# Substitutions in a nanobody directed at bacterial acylphosphatase

The target is a bacterial acylphosphatase: MSKVCTIAWVHGMVQGVGFRYSTQREALRLGLTGYARNLDDGSVEVLACGEAERVETLIAWLKAGGPRSARVDKVLTQPHQPDREYADFGIRY

The starting nanobody, numbered sequentially rather than by an antibody scheme: QLQLVESGGGLVQPGGSLRLSCEASGFTFSISVMGWYRQAPGKQRELVAFIDSDGDTLYADSVKGRFTISRDNAKNTVYLQMNSLRPEDTAIYYCAKPVPPRGIGGGGGFAYWGKGTPVTVSS

A model of the two together, with the target as the first chain:
């Protein structure tokens, strides 16, 4: 099994609604590392690293709308190899 | 040496059309999210349109139905077709590649931007 990283930019009503916290909880449940961070354009940037199937599961959860408190309009993704390793899944500001 | 080179801007009358192009080099274009920002005088830079490698697109509400983003991976080029142009579309248009923050001191989200191509919509 190979470890992969994917970055996602999540657009919609996703800031100020507990979205980063909910994403962190889901990522930890899936054994993923990375972060969720609010961007100045109103989107949330999510880096998810781990087993490919588990990363895909998180991305699918985001595309399906994430937590009920948010409205996810679009998720843009790309492969990404960070220049550091992440030991946990954190909230970034 | 990452490069983004925009072209296609100019002066056009309201209701007119322009097609912007951005040639990219220095990275694997085909898997990258690419797009366009614009900045009008005295205003903050704003998102216009983005496209990912699967062809999913995102548009600002102000341009939906009038602008179309597309990409040609064989030419490492992203396009913005701008139709039904309005004076409020006047801005410098920047090709952009979003980049996650790197290392210590990676402040707020950012992208690599080109030099920009000016678009003026005026009667």
């Amino acid at each position: 099994m190979s470890k992969v990283c994917t970055i996602a930019w999540v657009h919609g009503m996703v800031q100020g609604v507990g979205f980063r916290y909910s994403t962190q909880r889901e990522a930890l449940r899936l054994g993923l590392t990375g972060y969720a961070r609010n961007l100045d354009d109103g989107s949330v940037e999510v880096l998810a690293c781990g087993e490919a199937e588990r990363v895909e599961t998180l991305i699918a959860w985001l595309k399906a709308g994430g937590p009920r408190s948010a409205r996810v309009d679009k998720v843009l993704t790309q492969p990404h190899q960070p220049d550091r390793e992440y030991a946990d899944f954190g909230i970034r500001y | 040496q990452l490069q983004l080179v925009e072209s296609g801007g100019g002066l056009v009358q309201p209701g007119g059309s322009l097609r912007l192009s951005c040639e990219a080099s220095g990275f694997t274009f085909s898997i990258s999210v690419m797009g366009w920002y614009r900045q009008a005088p005295g205003k903050q830079r704003e998102l216009v349109a983005f496209i990912d490698s699967d062809g999913d697109t995102l548009y600002a509400d102000s341009v939906k139905g009038r602008f179309t983003i597309s990409r040609d991976n064989a030419k490492n080029t992203v396009y913005l077709q701008m139709n039904s142009l309005r004076p409020e579309d006047t801005a410098i248009y920047y090709c952009a590649k979003p980049v996650p923050p790197r290392g210590i001191g990676g402040g707020g989200g950012f992208a690599y931007w080109g030099k920009g191509t000016p678009v003026t919509v005026s009667s």

Every structure and every change in binding described here is computed, not measured.

## D to S at position 52, T to V at 57, L to D at 58, G to R at 108

Due to these substitutions, the predicted interaction is undermined. In the parent sequence, the best design so far, binder L58 rests against target H11, K74 and L76, and binder D52 also meets L76. The candidate cannot be placed reliably and is dropped. A carboxylate at 58 may suit this partly nonpolar patch poorly, though its effect is not isolated.

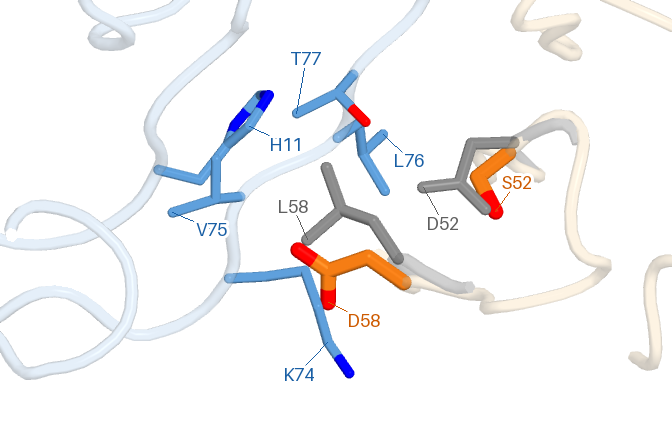
L to D at 58 and D to S at 52, overlaid on the parent pose near target H11, K74 and L76, with old side chains gray, new ones orange and target residues blue. These views use one predicted model apiece and draw its polar contacts as dashes; only those that persist from model to model count as bonds in the text.

## D to W at position 52

When D to W at position 52 is applied, contact with the target should weaken. The small CDR2 aspartate fits beside target L76, whereas tryptophan yields no dependable binding mode. The indole is plausibly too bulky, even next to a hydrophobic neighbor. D52 stays.

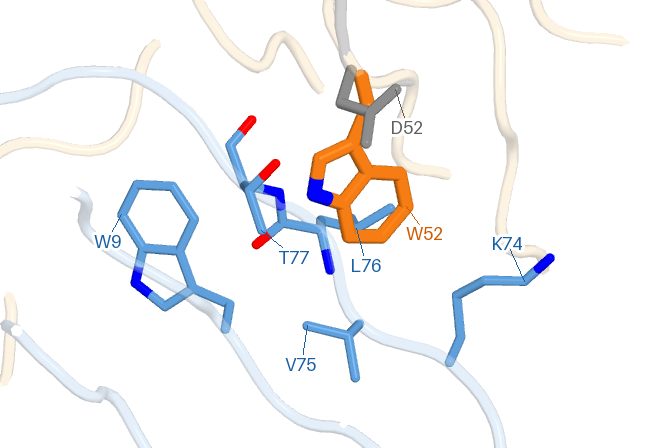
D to W at 52, overlaid on the parent pose near target L76 and T77.

## I to L at position 31, P to R at 98, R to G at 102, G to R at 103

Scored against the target, this candidate shows no change in predicted affinity. Binder R98 keeps proline's contact with target W9, adding hydrogen bonds to H11 and S43 and a salt bridge to D41. Binder L31 still meets target P79, and binder R103 takes over from R102 in pairing with target D83.

However, binder P100 and P101 lose their packing against target I7 and R37. Gains and losses may cancel, and the parent sequence stands.

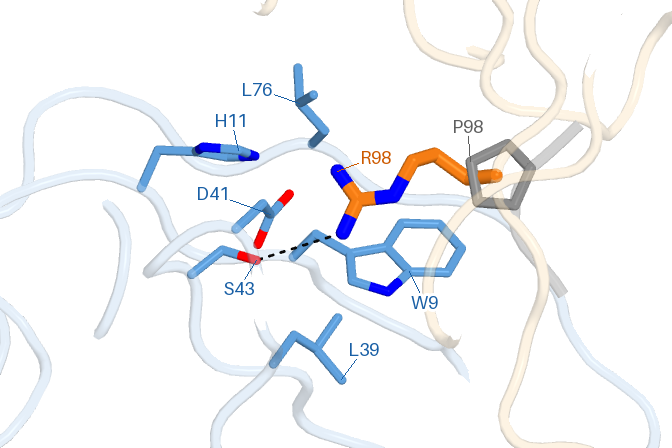
P to R at 98, with target W9, H11, D41 and S43.

## I to F at position 31, L to R at 58, G to R at 107, G to K at 109

Due to this combination, the modelled interaction is undermined. No trustworthy pose emerges, and the candidate is discarded. Arginine at 58 would replace leucine's nonpolar contact with a positive charge near target K74, and arginine at 107 would lie near target R37. Repulsion is one possible cause.

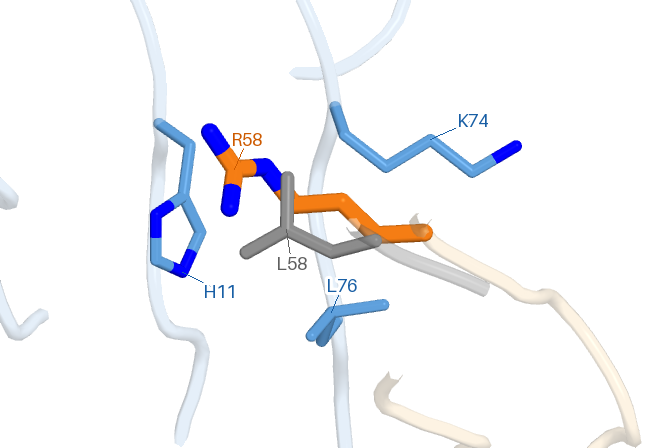
L to R at 58, with target H11, K74 and L76.

## I to F at position 31, P to R at 98

When this pair is applied, contact with the target should strengthen. Binder F31 lies against target P79, as isoleucine does, and aromatic rings generally pair well with proline. Binder R98 again reaches target W9, H11, S43 and D41. Its long stem suits the indole, while its charged tip suits the polar groups.

CDR2 also engages more closely: F50 meets target L76, and binder D52 and S53 hydrogen-bond to the backbone of target T77. Both substitutions enter the parent sequence, their separate shares unresolved.

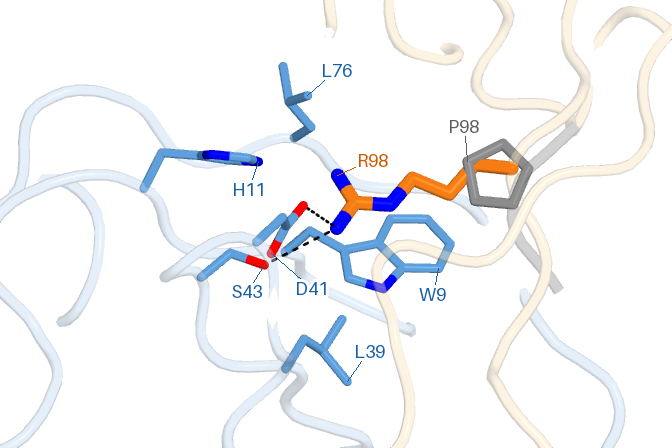
P to R at 98 among target W9, H11, D41 and S43.

## R to L at position 98

Scored against the target, R to L at position 98 gives a large loss in predicted affinity. Leucine cannot reproduce arginine's hydrogen bonds to target H11 and S43 or its salt bridge to D41, and the candidate finds no convincing pose. Hydrophobicity beside target W9 appears insufficient, so R98 stays.

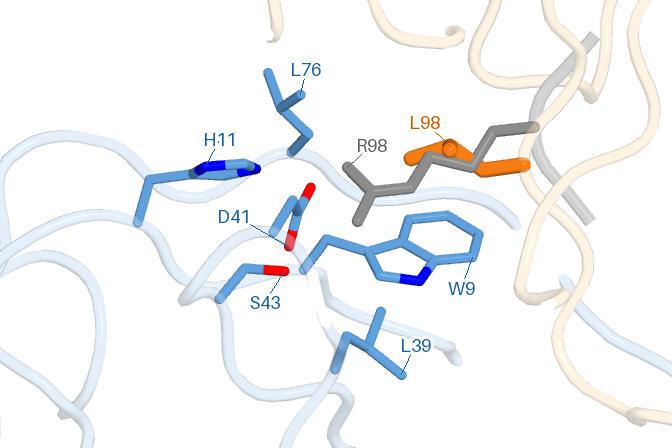
R to L at 98, with target W9, H11, D41 and S43.

## D to F at position 52, S to Y at 53, R to Y at 98, G to I at 105

Due to these substitutions, the predicted interaction is severely undermined. Large rings replace the small CDR2 residues that bond to the backbone of target T77, and tyrosine at 98 offers no charge for target D41. Either could be damaging, but without a reliable pose the cause is uncertain. None is kept.

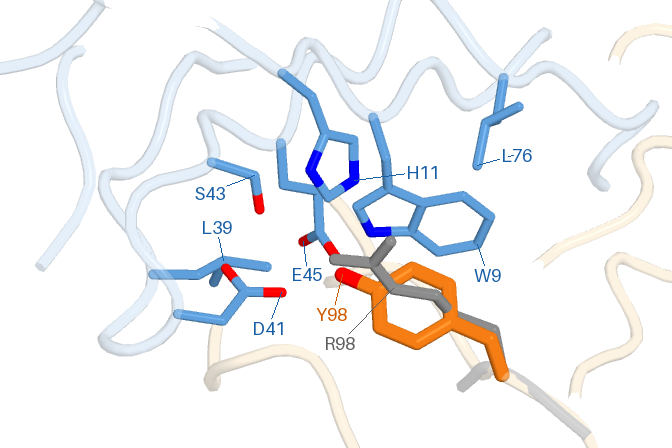
R to Y at 98, overlaid on the parent pose near target W9, H11 and D41.

## P to V at position 101

When P to V at position 101 is applied, contact with the target should strengthen greatly. Proline packs against target R37 and E45. Valine keeps the R37 contact and forms a hydrogen bond to E45 through its own backbone. Proline has no amide hydrogen to donate and restricts loop shape, so the benefit probably comes from freeing the CDR3 backbone. V101 joins the parent sequence.

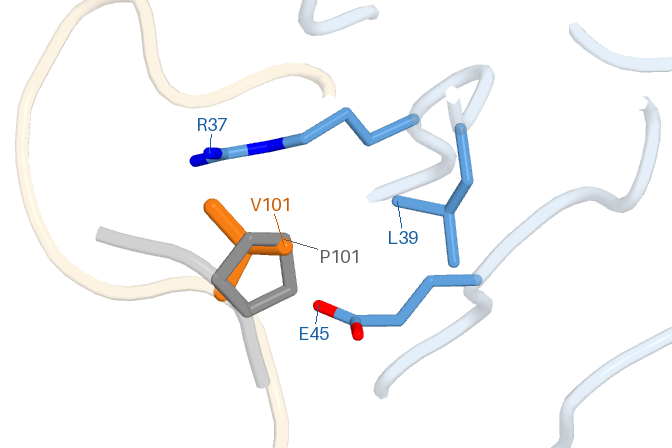
P to V at 101, with target R37, L39 and E45.

## F to N at position 50, R to S at 98, R to G at 102, G to S at 103

This candidate, scored against the target, shows a large loss in predicted affinity. Binder N50 still meets target L76, and binder S98 still meets target W9, but the polar links to target H11, S43 and D41 vanish. So do the salt bridge to target D83 and the binder's backbone bonds to target R37 and K74, although binder G102 gains one to target E45. Losing arginine's reach at 98 is a likely contributor. The parent sequence is retained.

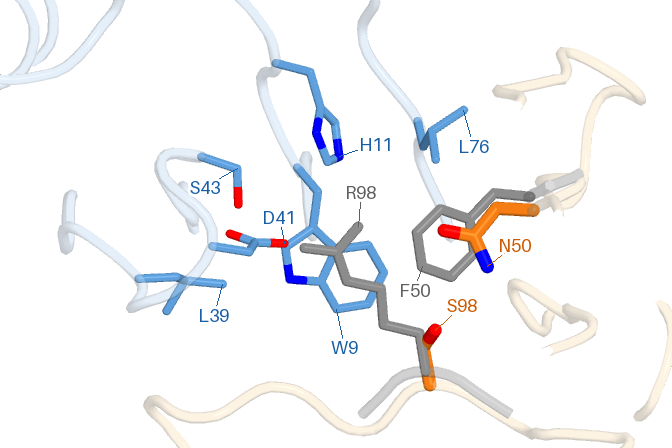
R to S at 98 and F to N at 50, with target W9, D41 and L76.

## F to I at position 31

Due to F to I at position 31, a reversion, the predicted interaction is sharply undermined. Isoleucine still touches target P79, yet binder V33 and S53 lose their packing on target Q78, as does binder V101 on target R37. The ring may help seat the nanobody so that other contacts can form. F31 stays.

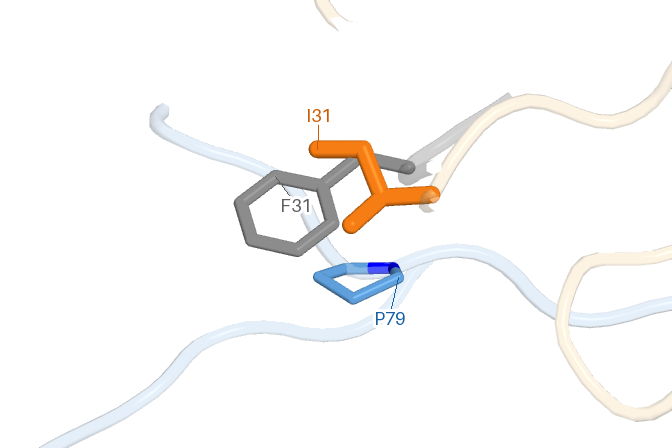
F to I at 31 beside target P79.

## R to S at position 102

When R to S at position 102 is applied, overall binding should persist essentially unchanged. The salt bridge to target D83 disappears, and serine makes no lasting contact. The bridge seems to contribute little, as is common for ion pairs exposed to water. The parent sequence is unaltered.

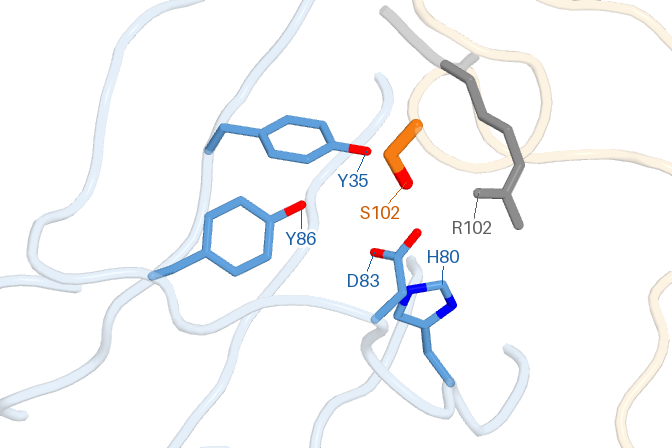
R to S at 102, with target Y35, H80 and D83.

## S to N at position 32, R to S at 102, F to Y at 110, A to F at 111

Scored against the target, this combination gives a gain in predicted affinity. The substituted residues' own contacts do not explain it: position 32 only grazes target Q78 before and after, 102 gives up its salt bridge, and 110 and 111 remain without stable contacts. Binder V101 gains a backbone hydrogen bond to target Y35, perhaps through a shift in CDR3. All four substitutions are carried forward.

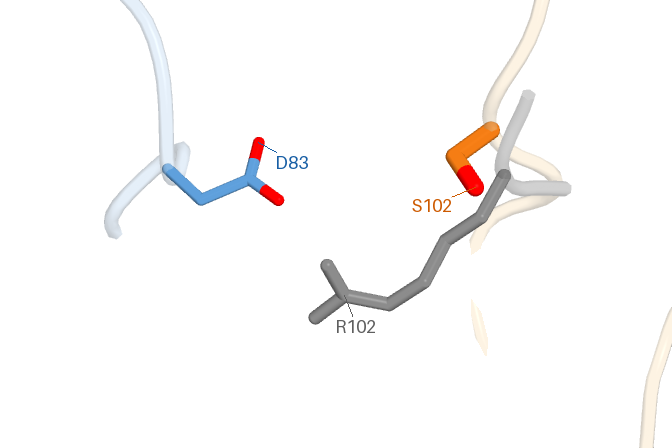
R to S at 102 beside target D83.

## D to Y at position 52, P to K at 100

Due to this pair, the modelled interaction is badly undermined. In the parent sequence, D52 fits against target L76 and T77, while binder P100 nestles among target I7, W9 and H80. Tyrosine may crowd the first site, and lysine brings charge to the largely nonpolar second. The candidate has no credible pose and is set aside.

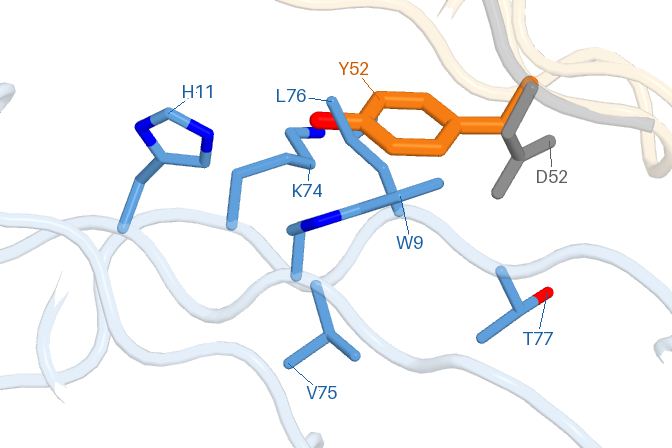
D to Y at 52, overlaid on the parent pose near target L76 and T77.

## V to Q at position 33, D to M at 52, R to L at 98, P to Y at 100

When these substitutions are applied, contact with the target should weaken greatly. All alter interface residues, including binder V33, which lies against target W9, L76 and Q78, and no reliable placement results. Leucine at 98 is already very costly alone, so little can be concluded about the others. None is adopted.

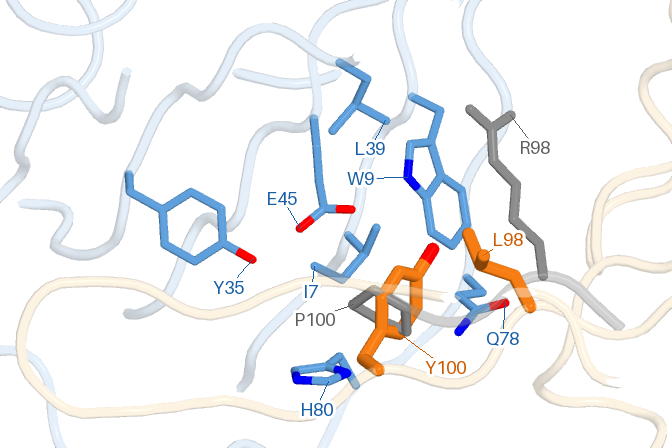
P to Y at 100 and R to L at 98, overlaid on the parent pose near target I7, W9 and H80.

## F to Q at position 31, N to T at 32, V to R at 101, G to E at 103

This candidate, scored against the target, shows no appreciable change in predicted affinity. Binder Q31 maintains contact with target P79, so a ring is apparently not essential in this combination. Binder R101 keeps the backbone bond to target E45 and packs against R37 and L39, although it shares R37's positive charge.

Binder E103 adds a hydrogen bond to target H80, while binder V33 loses its packing on target Q78. These effects may offset one another, and the parent sequence stands.

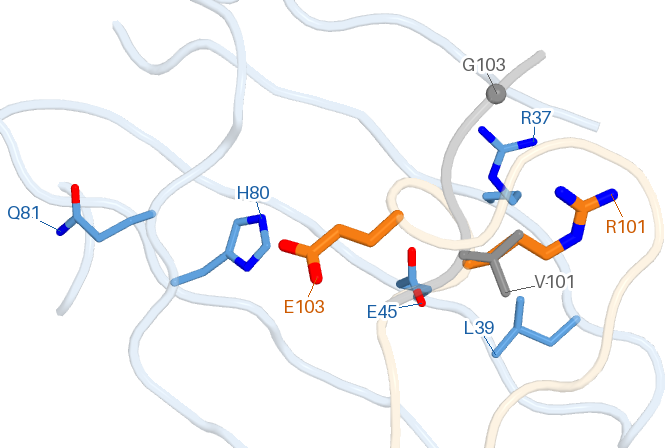
V to R at 101 and G to E at 103, with target R37, E45 and H80.

## V to A at position 101, G to A at 108

With these substitutions, the predicted interaction is undisturbed. Binder A101 gives up contacts with target Y35 and R37 but retains the backbone bond to E45, supporting the inference that the backbone matters most here. Binder A108 merely brushes target D40, and binder D56 switches its salt bridge from target K63 to K74. Neither substitution is kept.

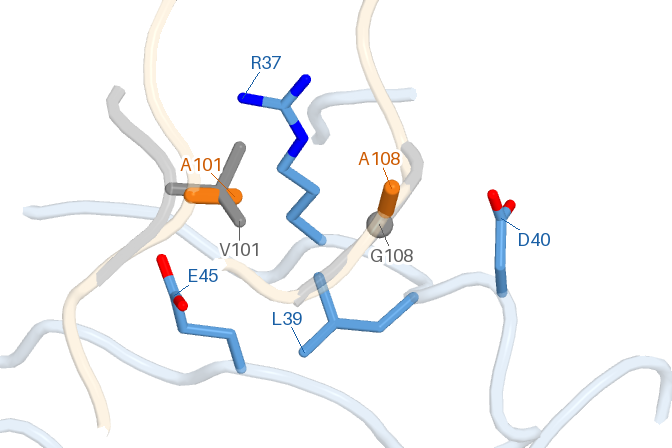
V to A at 101 and G to A at 108, with target R37, D40 and E45.

## R to H at position 98

When R to H at position 98 is applied, contact with the target should weaken markedly. Histidine packs against target W9 and hydrogen-bonds to it, but loses the links to H11, S43 and D41. Being shorter and mostly neutral, it probably cannot span the site as arginine does. R98 remains.

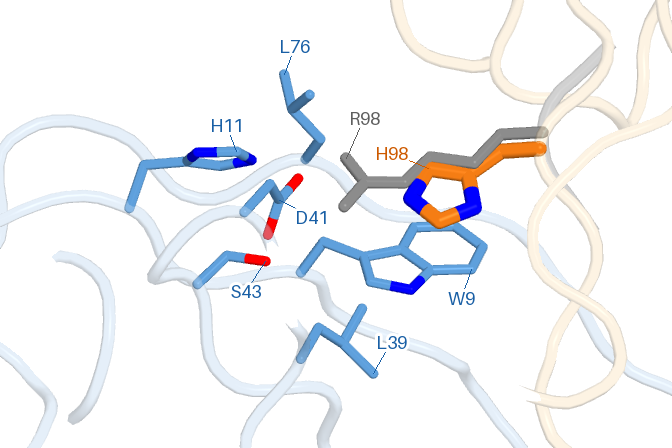
R to H at 98, with target W9, H11, D41 and S43.

## D to N at position 56, T to V at 57, L to I at 58, R to H at 98

Scored against the target, this set gives a large loss in predicted affinity. Histidine again forfeits arginine's polar network, which alone could explain the result. CDR2 also loosens, losing its salt bridge to target K63, backbone bonds to K74 and T77, and some packing on L76. New contacts with target Q78, D41 and R37 evidently do not compensate, and the candidate is dropped.

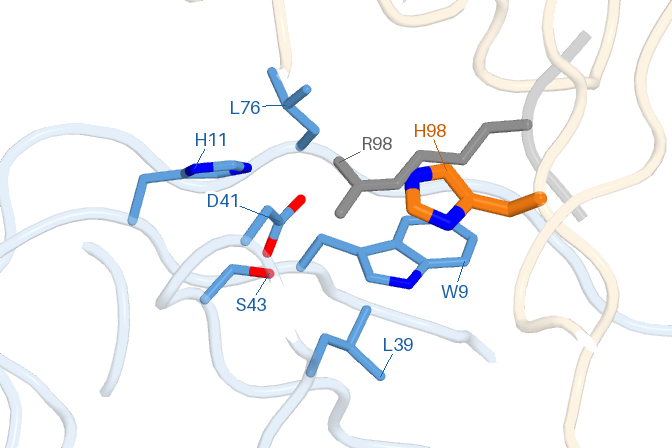
R to H at 98 among target W9, H11, D41 and S43.

## G to L at position 109

With G to L at position 109, the predicted interaction is undisturbed. Leucine reaches target L39 and D41, where glycine has no persistent contact, but binder V101 loses its backbone bond to target Y35. The added packing may come at the cost of a loop adjustment. G109 stays.

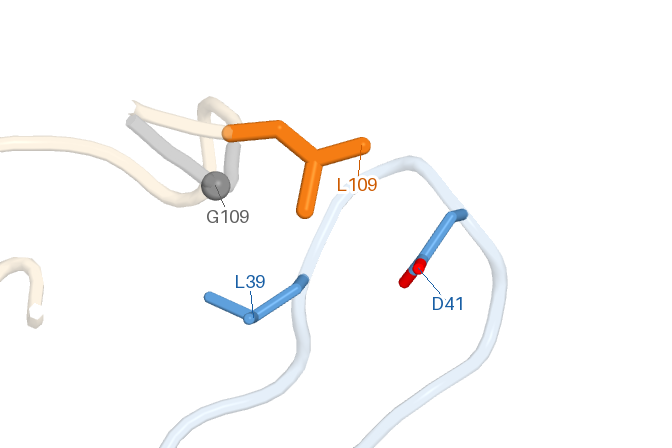
G to L at 109, with target L39 and D41.

## What the target wants from a binder

The best design combines I to F at position 31, S to N at 32, P to R at 98, P to V at 101, R to S at 102, F to Y at 110 and A to F at 111. It is predicted to bind far better than the starting nanobody, with a confidently modelled interface.

Its sequence is: QLQLVESGGGLVQPGGSLRLSCEASGFTFSFNVMGWYRQAPGKQRELVAFIDSDGDTLYADSVKGRFTISRDNAKNTVYLQMNSLRPEDTAIYYCAKRVPVSGIGGGGGYFYWGKGTPVTVSS

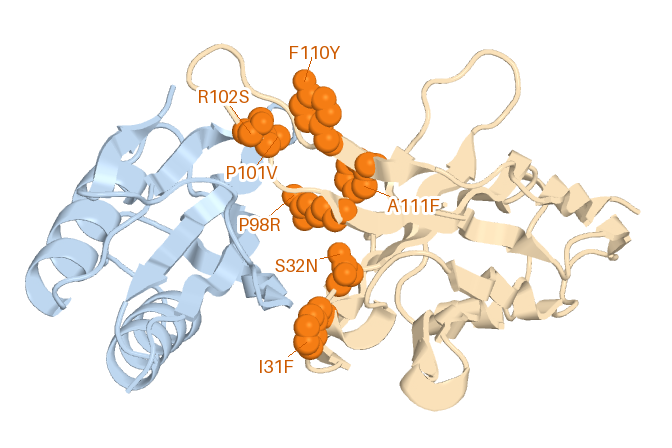
The final complex, with the target pale blue, the binder pale orange and side chains that differ from the start as orange spheres.

In CDR3, the predictions favor arginine at 98, long enough to lie against target W9 while bonding to H11, S43 and D41. At binder position 101 they favor a backbone free to bond to target E45, with valine preferred to proline, and alanine or arginine tolerated in combination. Binder P100 fits against target I7, W9 and H80, though it is never replaced alone.

In CDR1, the predictions favor phenylalanine over isoleucine at 31, against target P79. Binder V33, F50 and L58 supply nonpolar packing around target L76, while the small, polar binder residues D52 and S53 bond to the backbone of target T77.

The models argue against shorter or uncharged residues at 98, bulky rings at 52 and, less certainly, charge at 58 or 100. A salt bridge to target D83 or extra packing from binder position 109 brings no clear predicted benefit.